# Building a Grip on a Dehydratase: An Annotated Walk-Through

The target is a putative pterin-4-alpha-carbinolamine dehydratase; the sequence shown may be one domain of it.

Target sequence: MSELASKKCVPCQVGVLPLKGSALKELQKHLRGWDVIEEHHLYKTFKFPDFKTALTFTNKVGEIAEEQGHHPQICLTWGKVEIKVYTHKIQGLTESDFILAAKIDAIG

Starting binder, a minibinder: MSRAEEMIEAIAEVFGEENARKFREIYESAKDGEVAGFAFEYKGFAIIVFMGKDRDEAYIMIGDPDDPEEFEEEAVEFFRENS

Backbone model:
């Protein structure tokens, strides 16, 4: 389990600025296969043999997100789950986005 | 079993029978070439299901219900890009 996966997500406070540059690169080192897109969101595709296993994985992601109070955007289709993580209120990335991504990596 | 039926059964198993029943009703009432869409909340998530009546597969978009209008716009854009 990565160090990030053991942390807790925190609510985004008013006035928080999105992470940029080297801060993003440093946090990204703790993840497995997540892309940082336009310094705005994290993105990763997960592949599965069928729709049911993809949906079961998605439900596990949902349980983590509910526990942490931080929700990703998920697109599920046959055998594939695409996950986009960012902090909506600031239209960018915070440490909590990376914490959530690390916890998602730890599911399986 | 068709992919639509398999998906409806999976929705029932994970999101509950009521949500699956509602989606089935919308899907069955859709015309050829239409997209069946159904939105609901589950365990703090906003969920939007898209299925084309003529398609062999569908998309489930899941997001934060605190910004439902923004999520709906993002879901529609994502669907268009992946259709």
């Amino acid at each position: 389990m990565s160090e990030l996966a053991s942390k807790k997500c925190v609510p985004c406070q008013v006035g928080v600025l999105p992470l940029k540059g080297s801060a993003l690169k440093e946090l990204q080192k703790h993840l497995r296969g997540w892309d940082v897109i336009e310094e705005h969101h994290l993105y990763k595709t997960f592949k599965f043999p069928d729709f049911k296993t993809a949906l079961t994985f998605t439900n596990k992601v949902g349980e983590i997100a509910e526990e942490q109070g931080h929700h990703p955007q998920i697109c599920l289709t046959w055998g594939k789950v695409e996950i986009k993580v960012y902090t909506h209120k600031i239209q960018g990335l915070t440490e909590s986005d990376f914490i959530l991504a690390a916890k998602i990596d730890a599911i399986g | 079993m068709s992919r639509a039926e398999e998906m409806i059964e999976a929705i029932a198993e994970v999101f509950g029978e009521e949500n699956a029943r509602k989606f089935r009703e919308i899907y069955e009432s859709a015309k050829d070439g239409e997209v069946a869409g159904f939105a609901f909340e589950y365990k703090g998530f906003a969920i939007i299901v898209f299925m084309g009546k003529d398609r062999d597969e569908a998309y489930i978009m899941i997001g934060d219900p605190d910004d439902p209008e923004e999520f709906e716009e993002e879901a529609v854009e994502f669907f268009r890009e992946n259709s």

Nothing here was measured: the structures are computed, and each verdict of better or worse binding rests on how a predicted complex scores at its interface.

## The helices and the loop near His71 and His88

The first round put glutamate in place of Ser29, in the binder's helix 2, and arginine in place of Glu73, in its helix 3. The grip of this double variant on the target was predicted to tighten, so both replacements were carried into the working design. Neither position had a steady target contact before or after. The only shift was in the loop before helix 3, where the binder's Pro65 took over from Asp64 in packing against the target's His71. Those contacts don't explain the gain, and nothing separates the two replacements.

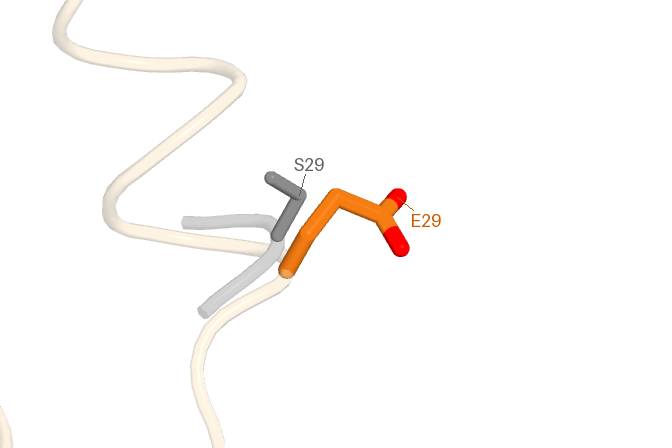
Glutamate in place of the binder's Ser29, with the old side chain in gray and the new one in orange; target residues are blue in these close-ups, but none is close enough to be drawn here. Only one of the repeated predictions is pictured each time, with dashes for its possible hydrogen bonds; only those that persist from model to model count as bonds in the text.

The next round combined leucine in place of Arg3, near the start of helix 1, with histidine in place of Asp64, in the loop before helix 3. Seemingly, the variant's predicted affinity for the target was lower than that of the working design, which stayed as it was. Leu3 still packed against the target's Trp78, as Arg3 had. At 64, the aspartate had hydrogen-bonded to the target's His88; the histidine lay against His71 instead. Losing an acidic partner for His88 may have hurt, but Met7 and Ala58 also lost contact with Trp78, and the two replacements were not tested apart.

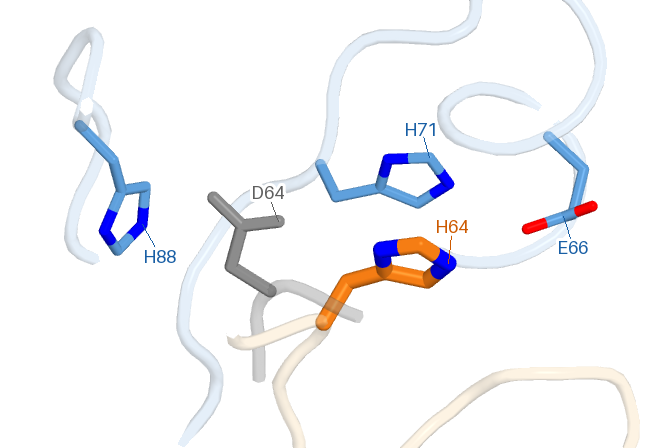
Histidine in place of the binder's Asp64, with the target's Glu66, His71 and His88.

Methionine in place of Ile11, in helix 1, was then joined by tyrosine in place of Asp67, in the loop before helix 3. If I had to sum up the pair in a word, it'd be better, as far as the predictions go, and both replacements were kept. Asp67 had touched nothing on the target steadily, whereas Tyr67 packed against the target's His88. An aromatic ring offers a histidine a broad surface, a plausible source of the gain. Met11 added only a marginal touch on Phe51, and its share can't be separated out.

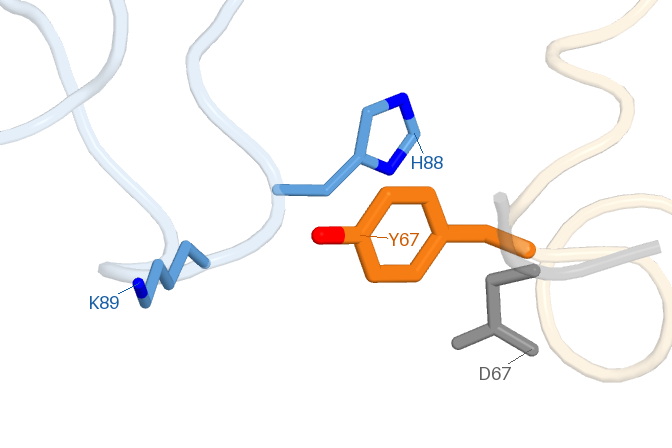
Tyrosine in place of the binder's Asp67, with the target's His88 and Lys89.

## Strand 3 and the acidic patch

Three replacements came together in the following round: alanine in place of Glu6 in helix 1, arginine in place of Lys43 in the loop before strand 2, and methionine in place of Tyr59 in strand 3. The grip of the triple variant on the target was expected to tighten, and all three entered the working design. Ala6 still packed against the target's Trp78. Arg43 formed a salt bridge with the target's Glu66, which Lys43 had only grazed. Met59 reached both Cys75 and Thr77, where Tyr59 had packed on Thr77 alone. Some hydrogen bonds were lost, including one from Ala58's backbone to Thr77. The added contacts at 43 and 59 may have outweighed them, though no single replacement can claim the credit.

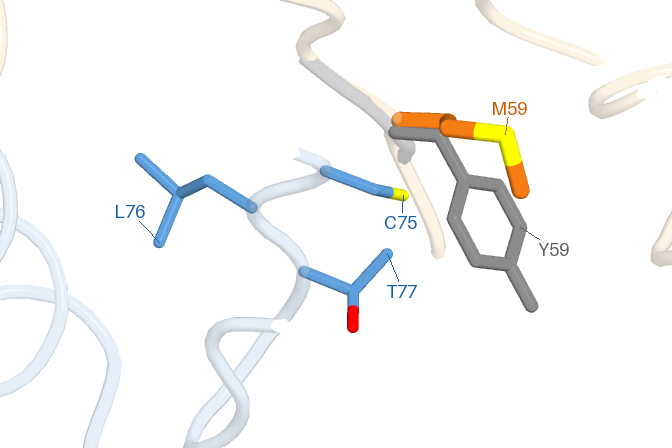
Methionine in place of the binder's Tyr59, with the target's Cys75, Leu76 and Thr77.

Next, alanine replaced Met11 in helix 1 and glutamate replaced Met59 in strand 3. Seemingly, the variant's affinity for the target was about the same as that of the working design, by prediction, and the working design was left unchanged. Ala11 gave up the faint touches of Met11 on Phe51 and Leu55. Glu59 kept its packing on Thr77 but lost Cys75, and the binder's Glu74 lost a hydrogen bond to the target's Tyr86. Contacts alone would suggest a cost, so the level result remains unexplained.

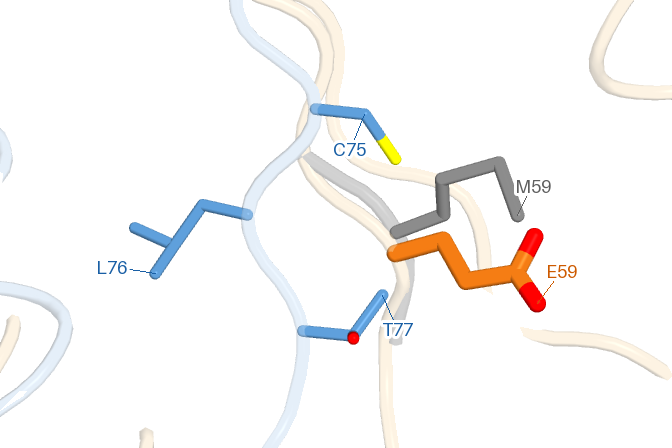
Glutamate in place of the binder's Met59, with the target's Cys75, Leu76 and Thr77.

## Helix 1 and its partners across the interface

Serine in place of Arg3, at the start of helix 1, was paired with lysine in place of Glu70, in helix 3. If I had to sum up the pair in a word, it'd be worse, and by a wide predicted margin; neither replacement was kept. Glu70 had hydrogen-bonded to the target's Tyr86, His88 and Gln91, while Lys70 held only Gln91. Reversing the charge probably cost the other two partners. Ser3 still packed against the target's Trp78, but it is a much smaller side chain than arginine, so it may share the blame.

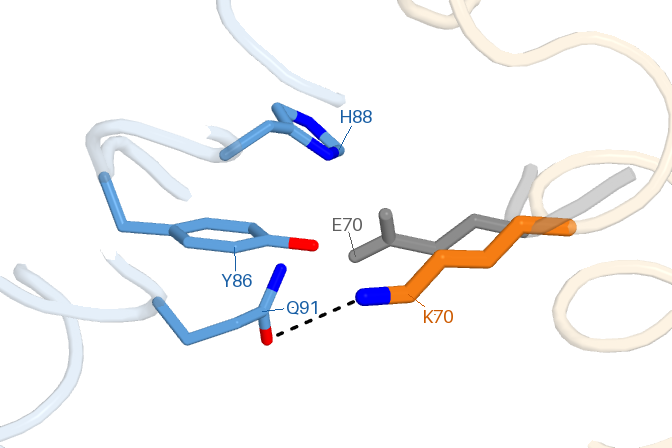
Lysine in place of the binder's Glu70, with the target's Tyr86, His88 and Gln91.

Further along helix 1, glycine was placed at Ala10 and aspartate at Glu13. The grip of this variant on the target was predicted to neither tighten nor loosen appreciably, and the working design carried on without it. Ala10 had packed against the target's Phe51 and Lys52; Gly10 made only a slight touch on Leu55. Glu13 had formed a salt bridge with Lys52, and Asp13, with its shorter side chain, made no steady contact. The salt bridge may therefore matter less than it looks, unless one replacement masked the effect of the other.

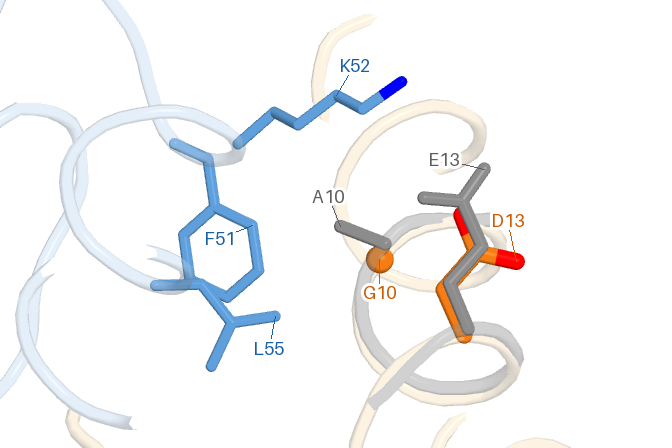
Glycine in place of the binder's Ala10 and aspartate in place of its Glu13, with the target's Phe51, Lys52 and Leu55.

Tyrosine then went in at two places, for Met7 in helix 1 and for Ile60 in strand 3. Seemingly, the variant's affinity for the target was far lower than that of the working design, according to the predictions, and it was set aside. Both tyrosines kept the listed partners of the residues they replaced: Phe51 and Trp78 for position 7, Phe51 and Leu76 for position 60, including the backbone pairing with Leu76. What disappeared was nearby: Ala10's packing on Lys52, Val14's on Asn59 and Met61's on Gln73. The bulk of two tyrosines may have disturbed these neighbors.

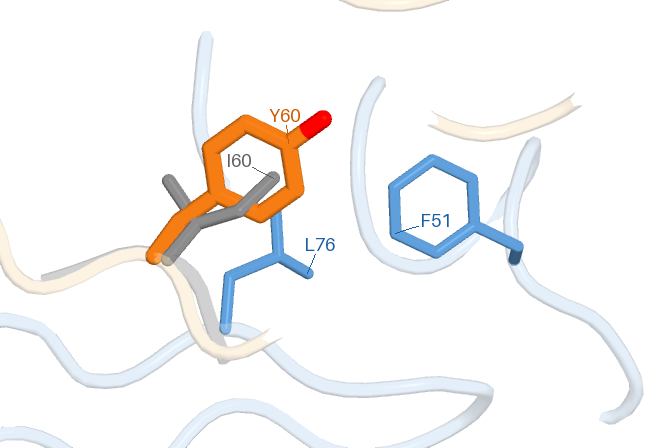
Tyrosine in place of the binder's Ile60, with the target's Phe51 and Leu76.

The next pair was lysine in place of Arg3, in helix 1, and methionine in place of Phe71, in helix 3. If I had to sum it up in a word, it'd be worse, at least as modelled, so the working design stood. Lys3 packed against the target's Trp78 just as Arg3 had, and Met71 made the same faint touch on Gln73 as Phe71. The contacts give no reason for the drop. Lysine does keep arginine's positive charge, so if position 3 was responsible, charge alone was not enough.

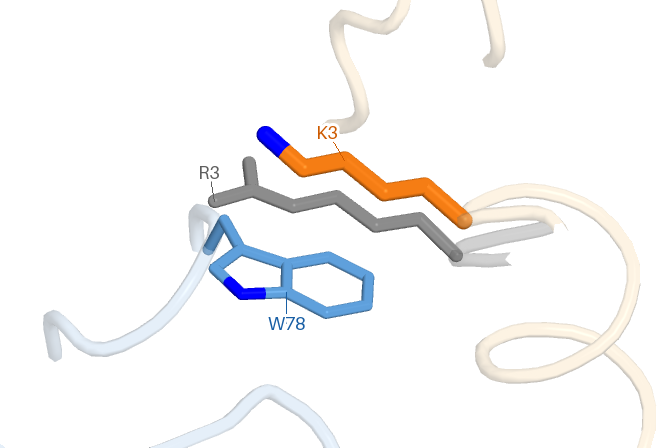
Lysine in place of the binder's Arg3, with the target's Trp78.

Tyrosine in place of Val14, in helix 1, was tried alongside serine in place of Asp64, in the loop before helix 3. The grip of the variant on the target neither tightened nor loosened noticeably in the predictions, and the working design was retained. Val14 had packed against the target's Leu55 and Asn59; Tyr14 kept Leu55 only. Ser64 still packed against His71, as Asp64 had. With most of the packing preserved, a level result is unsurprising, although opposing effects could also have cancelled.

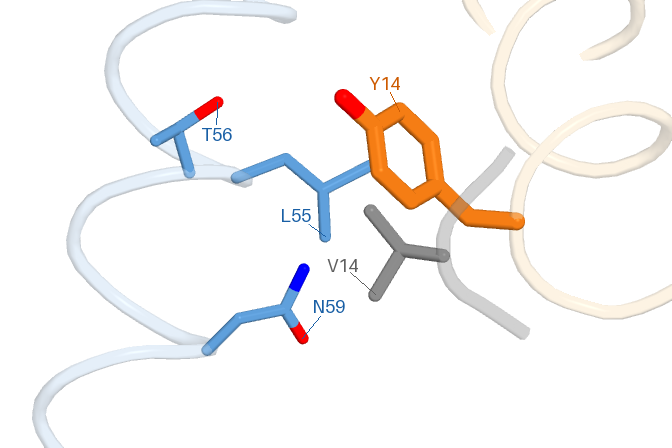
Tyrosine in place of the binder's Val14, with the target's Leu55, Thr56 and Asn59.

## Strand 2, helix 3 and the target's Cys75

Isoleucine in place of Phe45, in strand 2, was combined with tryptophan in place of Phe78, in helix 3. Seemingly, the variant's affinity for the target was far lower than that of the working design, in prediction, and neither replacement was kept. Phe45 had packed against the target's Gly62, Ala65, His71 and Pro72, while Ile45 held only Gly62. The binder's new Trp78 kept Cys75 and added Glu82. Losing the phenylalanine's aromatic surface at 45 is a likely cost, but the change at 78 may have contributed.

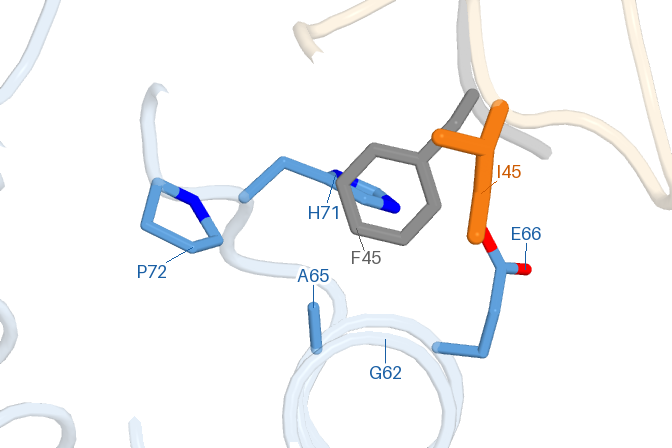
Isoleucine in place of the binder's Phe45, with the target's Gly62, Ala65, Glu66, His71 and Pro72.

In helix 2, glutamate took the place of Arg21 and methionine the place of Ile26. If I had to sum up the pair in a word, it'd be better, again only by prediction, and both joined the working design. Neither position touched the target steadily before or after, and no contact elsewhere changed notably. The interface offers no explanation. An effect on the binder's own fold is possible, but nothing here tests it.

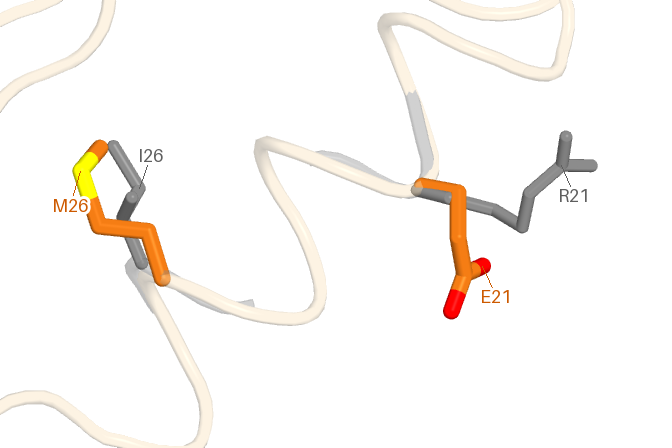
Glutamate in place of the binder's Arg21 and methionine in place of its Ile26; no target residue is close enough to be drawn.

Leucine in place of Ile8, in helix 1, came with aspartate in place of Tyr67, in the loop before helix 3. The grip of this variant on the target was predicted to loosen, and the working design was not altered. Position 8 had no steady target contact with either side chain. At 67, the packing against the target's His88 vanished, and the binder's Glu70 lost its hydrogen bonds to Tyr86 and His88. Aspartate has no aromatic ring to lay against His88, which probably accounts for part of the loss.

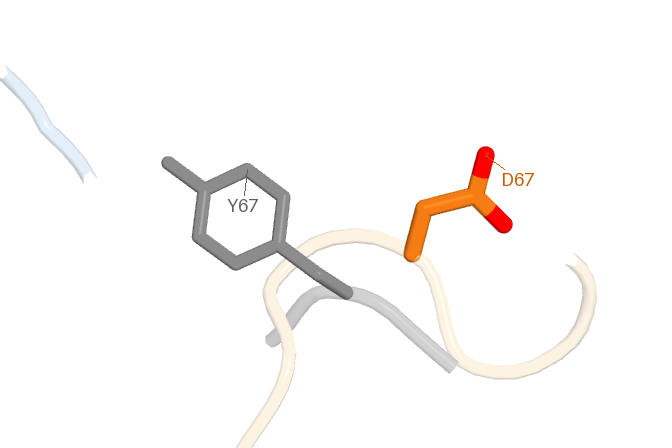
Aspartate in place of the binder's Tyr67, with the old binder laid onto the new pose; no target residue is close enough to be drawn.

Arginine in place of Ala6, in helix 1, was then paired with tryptophan in place of Phe78, in helix 3. Seemingly, the variant's affinity for the target was far lower than that of the working design, as computed, so the design kept Ala6 and Phe78. Arg6 still packed against the target's Trp78. The binder's Trp78 held Cys75 and added Lys84, while its Met61 lost Gln73. The larger tryptophan may have crowded its surroundings, but a long, charged side chain at 6 could also be at fault.

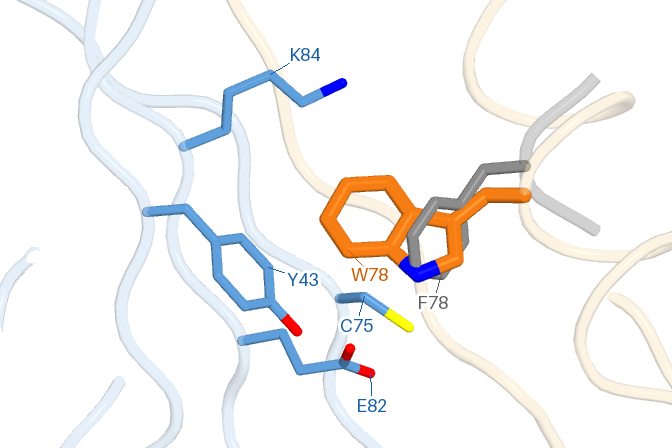
Tryptophan in place of the binder's Phe78, with the target's Tyr43, Cys75, Glu82 and Lys84.

## The loop at His88 and the far end of helix 3

This time tyrosine replaced Arg3, in helix 1, and phenylalanine replaced Tyr67, in the loop before helix 3. If I had to sum up the pair in a word, it'd be worse, and far worse by prediction; the working design was unchanged. Tyr3 packed against the target's Trp78 and Phe67 against His88, so both direct contacts survived. Met7, however, lost its packing on Trp78. Phenylalanine lacks tyrosine's polar hydroxyl, but the contacts don't show whether that mattered or whether position 3 was to blame.

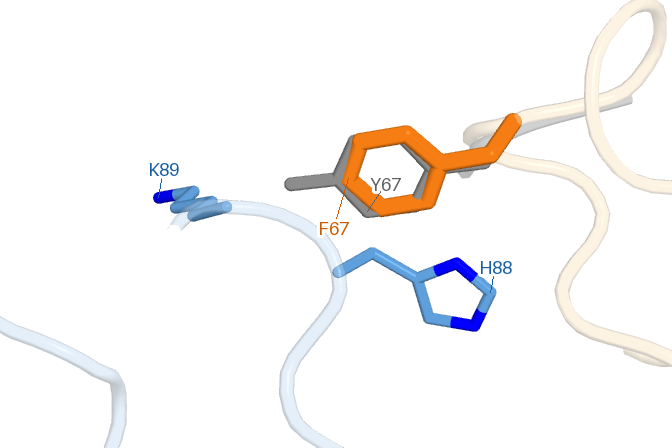
Phenylalanine in place of the binder's Tyr67, with the target's His88 and Lys89.

Aspartate in place of Tyr67 was also combined with tryptophan in place of Phe78, in helix 3. The grip of this variant on the target was expected to loosen, and neither replacement went forward. Asp67 again had no steady contact, and Glu70 lost its hydrogen bonds to the target's Tyr86, His88 and Gln91. The binder's Trp78 packed on Cys75 and Glu82. Losing the ring at 67 likely weakened the region around His88, though the tryptophan may have added to the harm.

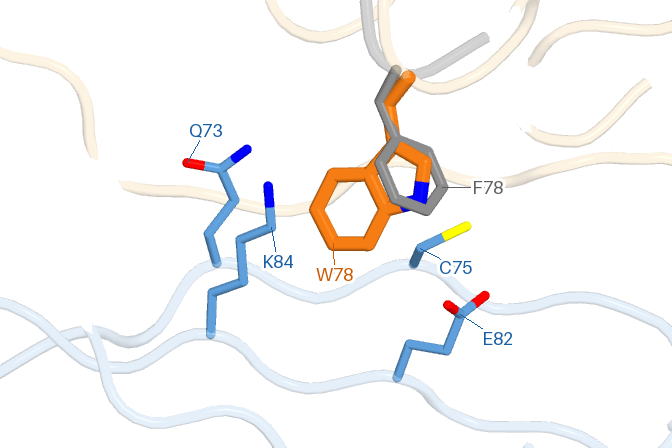
Tryptophan in place of the binder's Phe78, with the target's Gln73, Cys75, Glu82 and Lys84.

Another round made three replacements: glutamine for Arg3 in helix 1, leucine for Arg43 before strand 2, and alanine for Glu74 in helix 3. Seemingly, the variant's affinity for the target was far lower than that of the working design, by prediction, and all three were dropped. Gln3 still packed against the target's Trp78. Leu43 packed on Gly62 and Glu63, and its backbone hydrogen-bonded to His71, but it has no charge to offer Glu63 or Glu66. Ala74 lost the hydrogen bond to Tyr86. Contacts from Asp64, Glu70 and Phe78 also went, so the damage can't be pinned on one position.

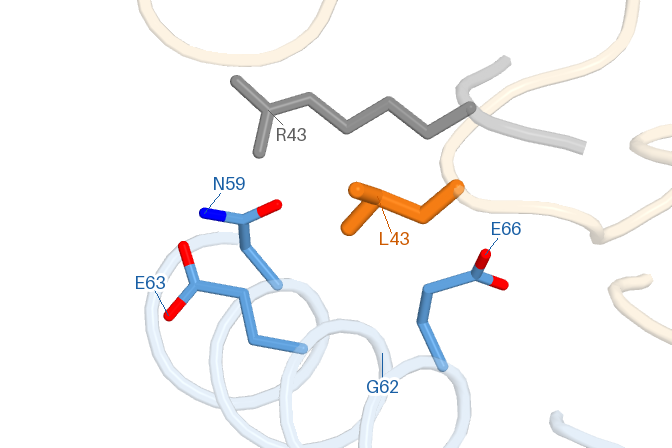
Leucine in place of the binder's Arg43, with the target's Asn59, Gly62, Glu63 and Glu66.

Lysine in place of Glu25, in helix 2, was tested with tryptophan in place of Phe78, in helix 3. If I had to sum up the pair in a word, it'd be worse, on the predicted evidence, and the working design was kept. Position 25 had no steady target contact with either residue. The binder's Trp78 packed on the target's Gln73, Cys75, Glu82 and Lys84, more of the surface than Phe78 had covered, while Met61 lost Gln73. Extra contact evidently did not guarantee a better result; the tryptophan's bulk may have carried a cost elsewhere.

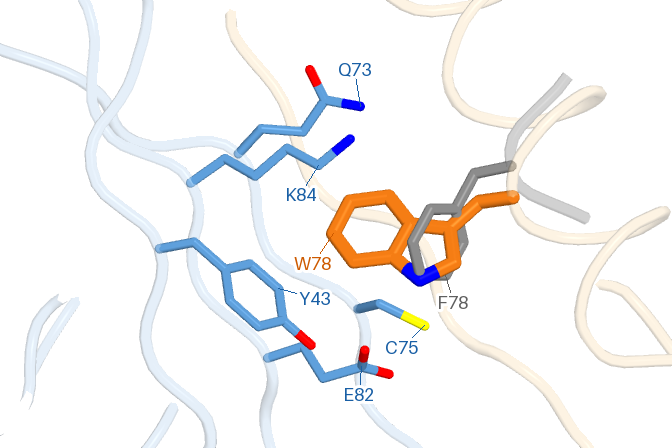
Tryptophan in place of the binder's Phe78, with the target's Tyr43, Gln73, Cys75, Glu82 and Lys84.

The working design was therefore still the one that had gained Glu21 and Met26. It is the best overall, predicted to bind far better than the starting binder.

Final design: MSRAEAMIEAMAEVFGEENAEKFREMYEEAKDGEVAGFAFEYRGFAIIVFMGKDRDEAMIMIGDPDYPEEFEREAVEFFRENS

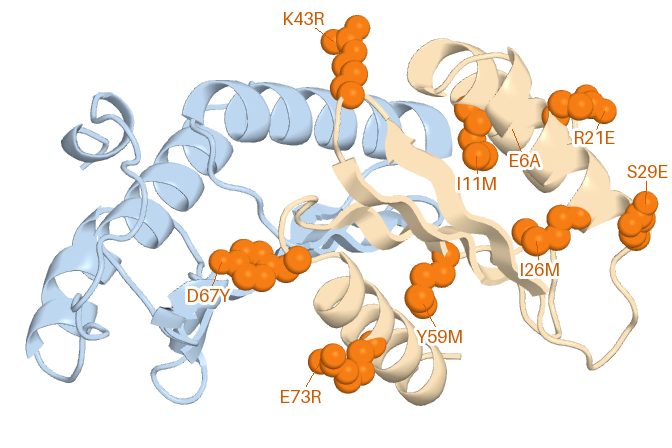
The whole final complex, with the target in pale blue, the binder in pale orange and the side chains that differ from the start as orange spheres.

## What this target wants from a binder

The predictions favor a binder that meets the target's Trp78 and Phe51 with helix 1. Arginine is the safest choice at position 3: leucine, serine, lysine, tyrosine and glutamine all appeared in weaker variants, though never alone. Alanine suits position 6, and arginine there is suspect. Methionine at 7 and isoleucine at 60 are better left in place, since changing both to tyrosine went badly. Positions 10, 13 and 14 looked more forgiving, as did 11 and 59, though each was tested in company.

Around the target's His71 and His88, the predictions favor aromatic side chains: phenylalanine at 45 and tyrosine at 67. Aspartate at 67 lost its packing on His88 both times it was brought back. Glutamate at 70 is well matched to Tyr86, His88 and Gln91, and lysine there is best avoided. Arginine at 43 suits the acidic Glu63 and Glu66. Glutamate at 74 is worth keeping, but the evidence is weaker, because its bond to Tyr86 was also lost in a variant that held level.

Against the target's Cys75, phenylalanine at 78 is favored. Tryptophan there accompanied a predicted loss every time, even beside a change at the non-contacting position 25. That makes it the most consistent warning here, though still not an isolated test.

Finally, some predicted gains came with replacements in helices 2 and 3 that never touched the target. Positions away from the interface deserve testing too, even when the contacts can't say why they help.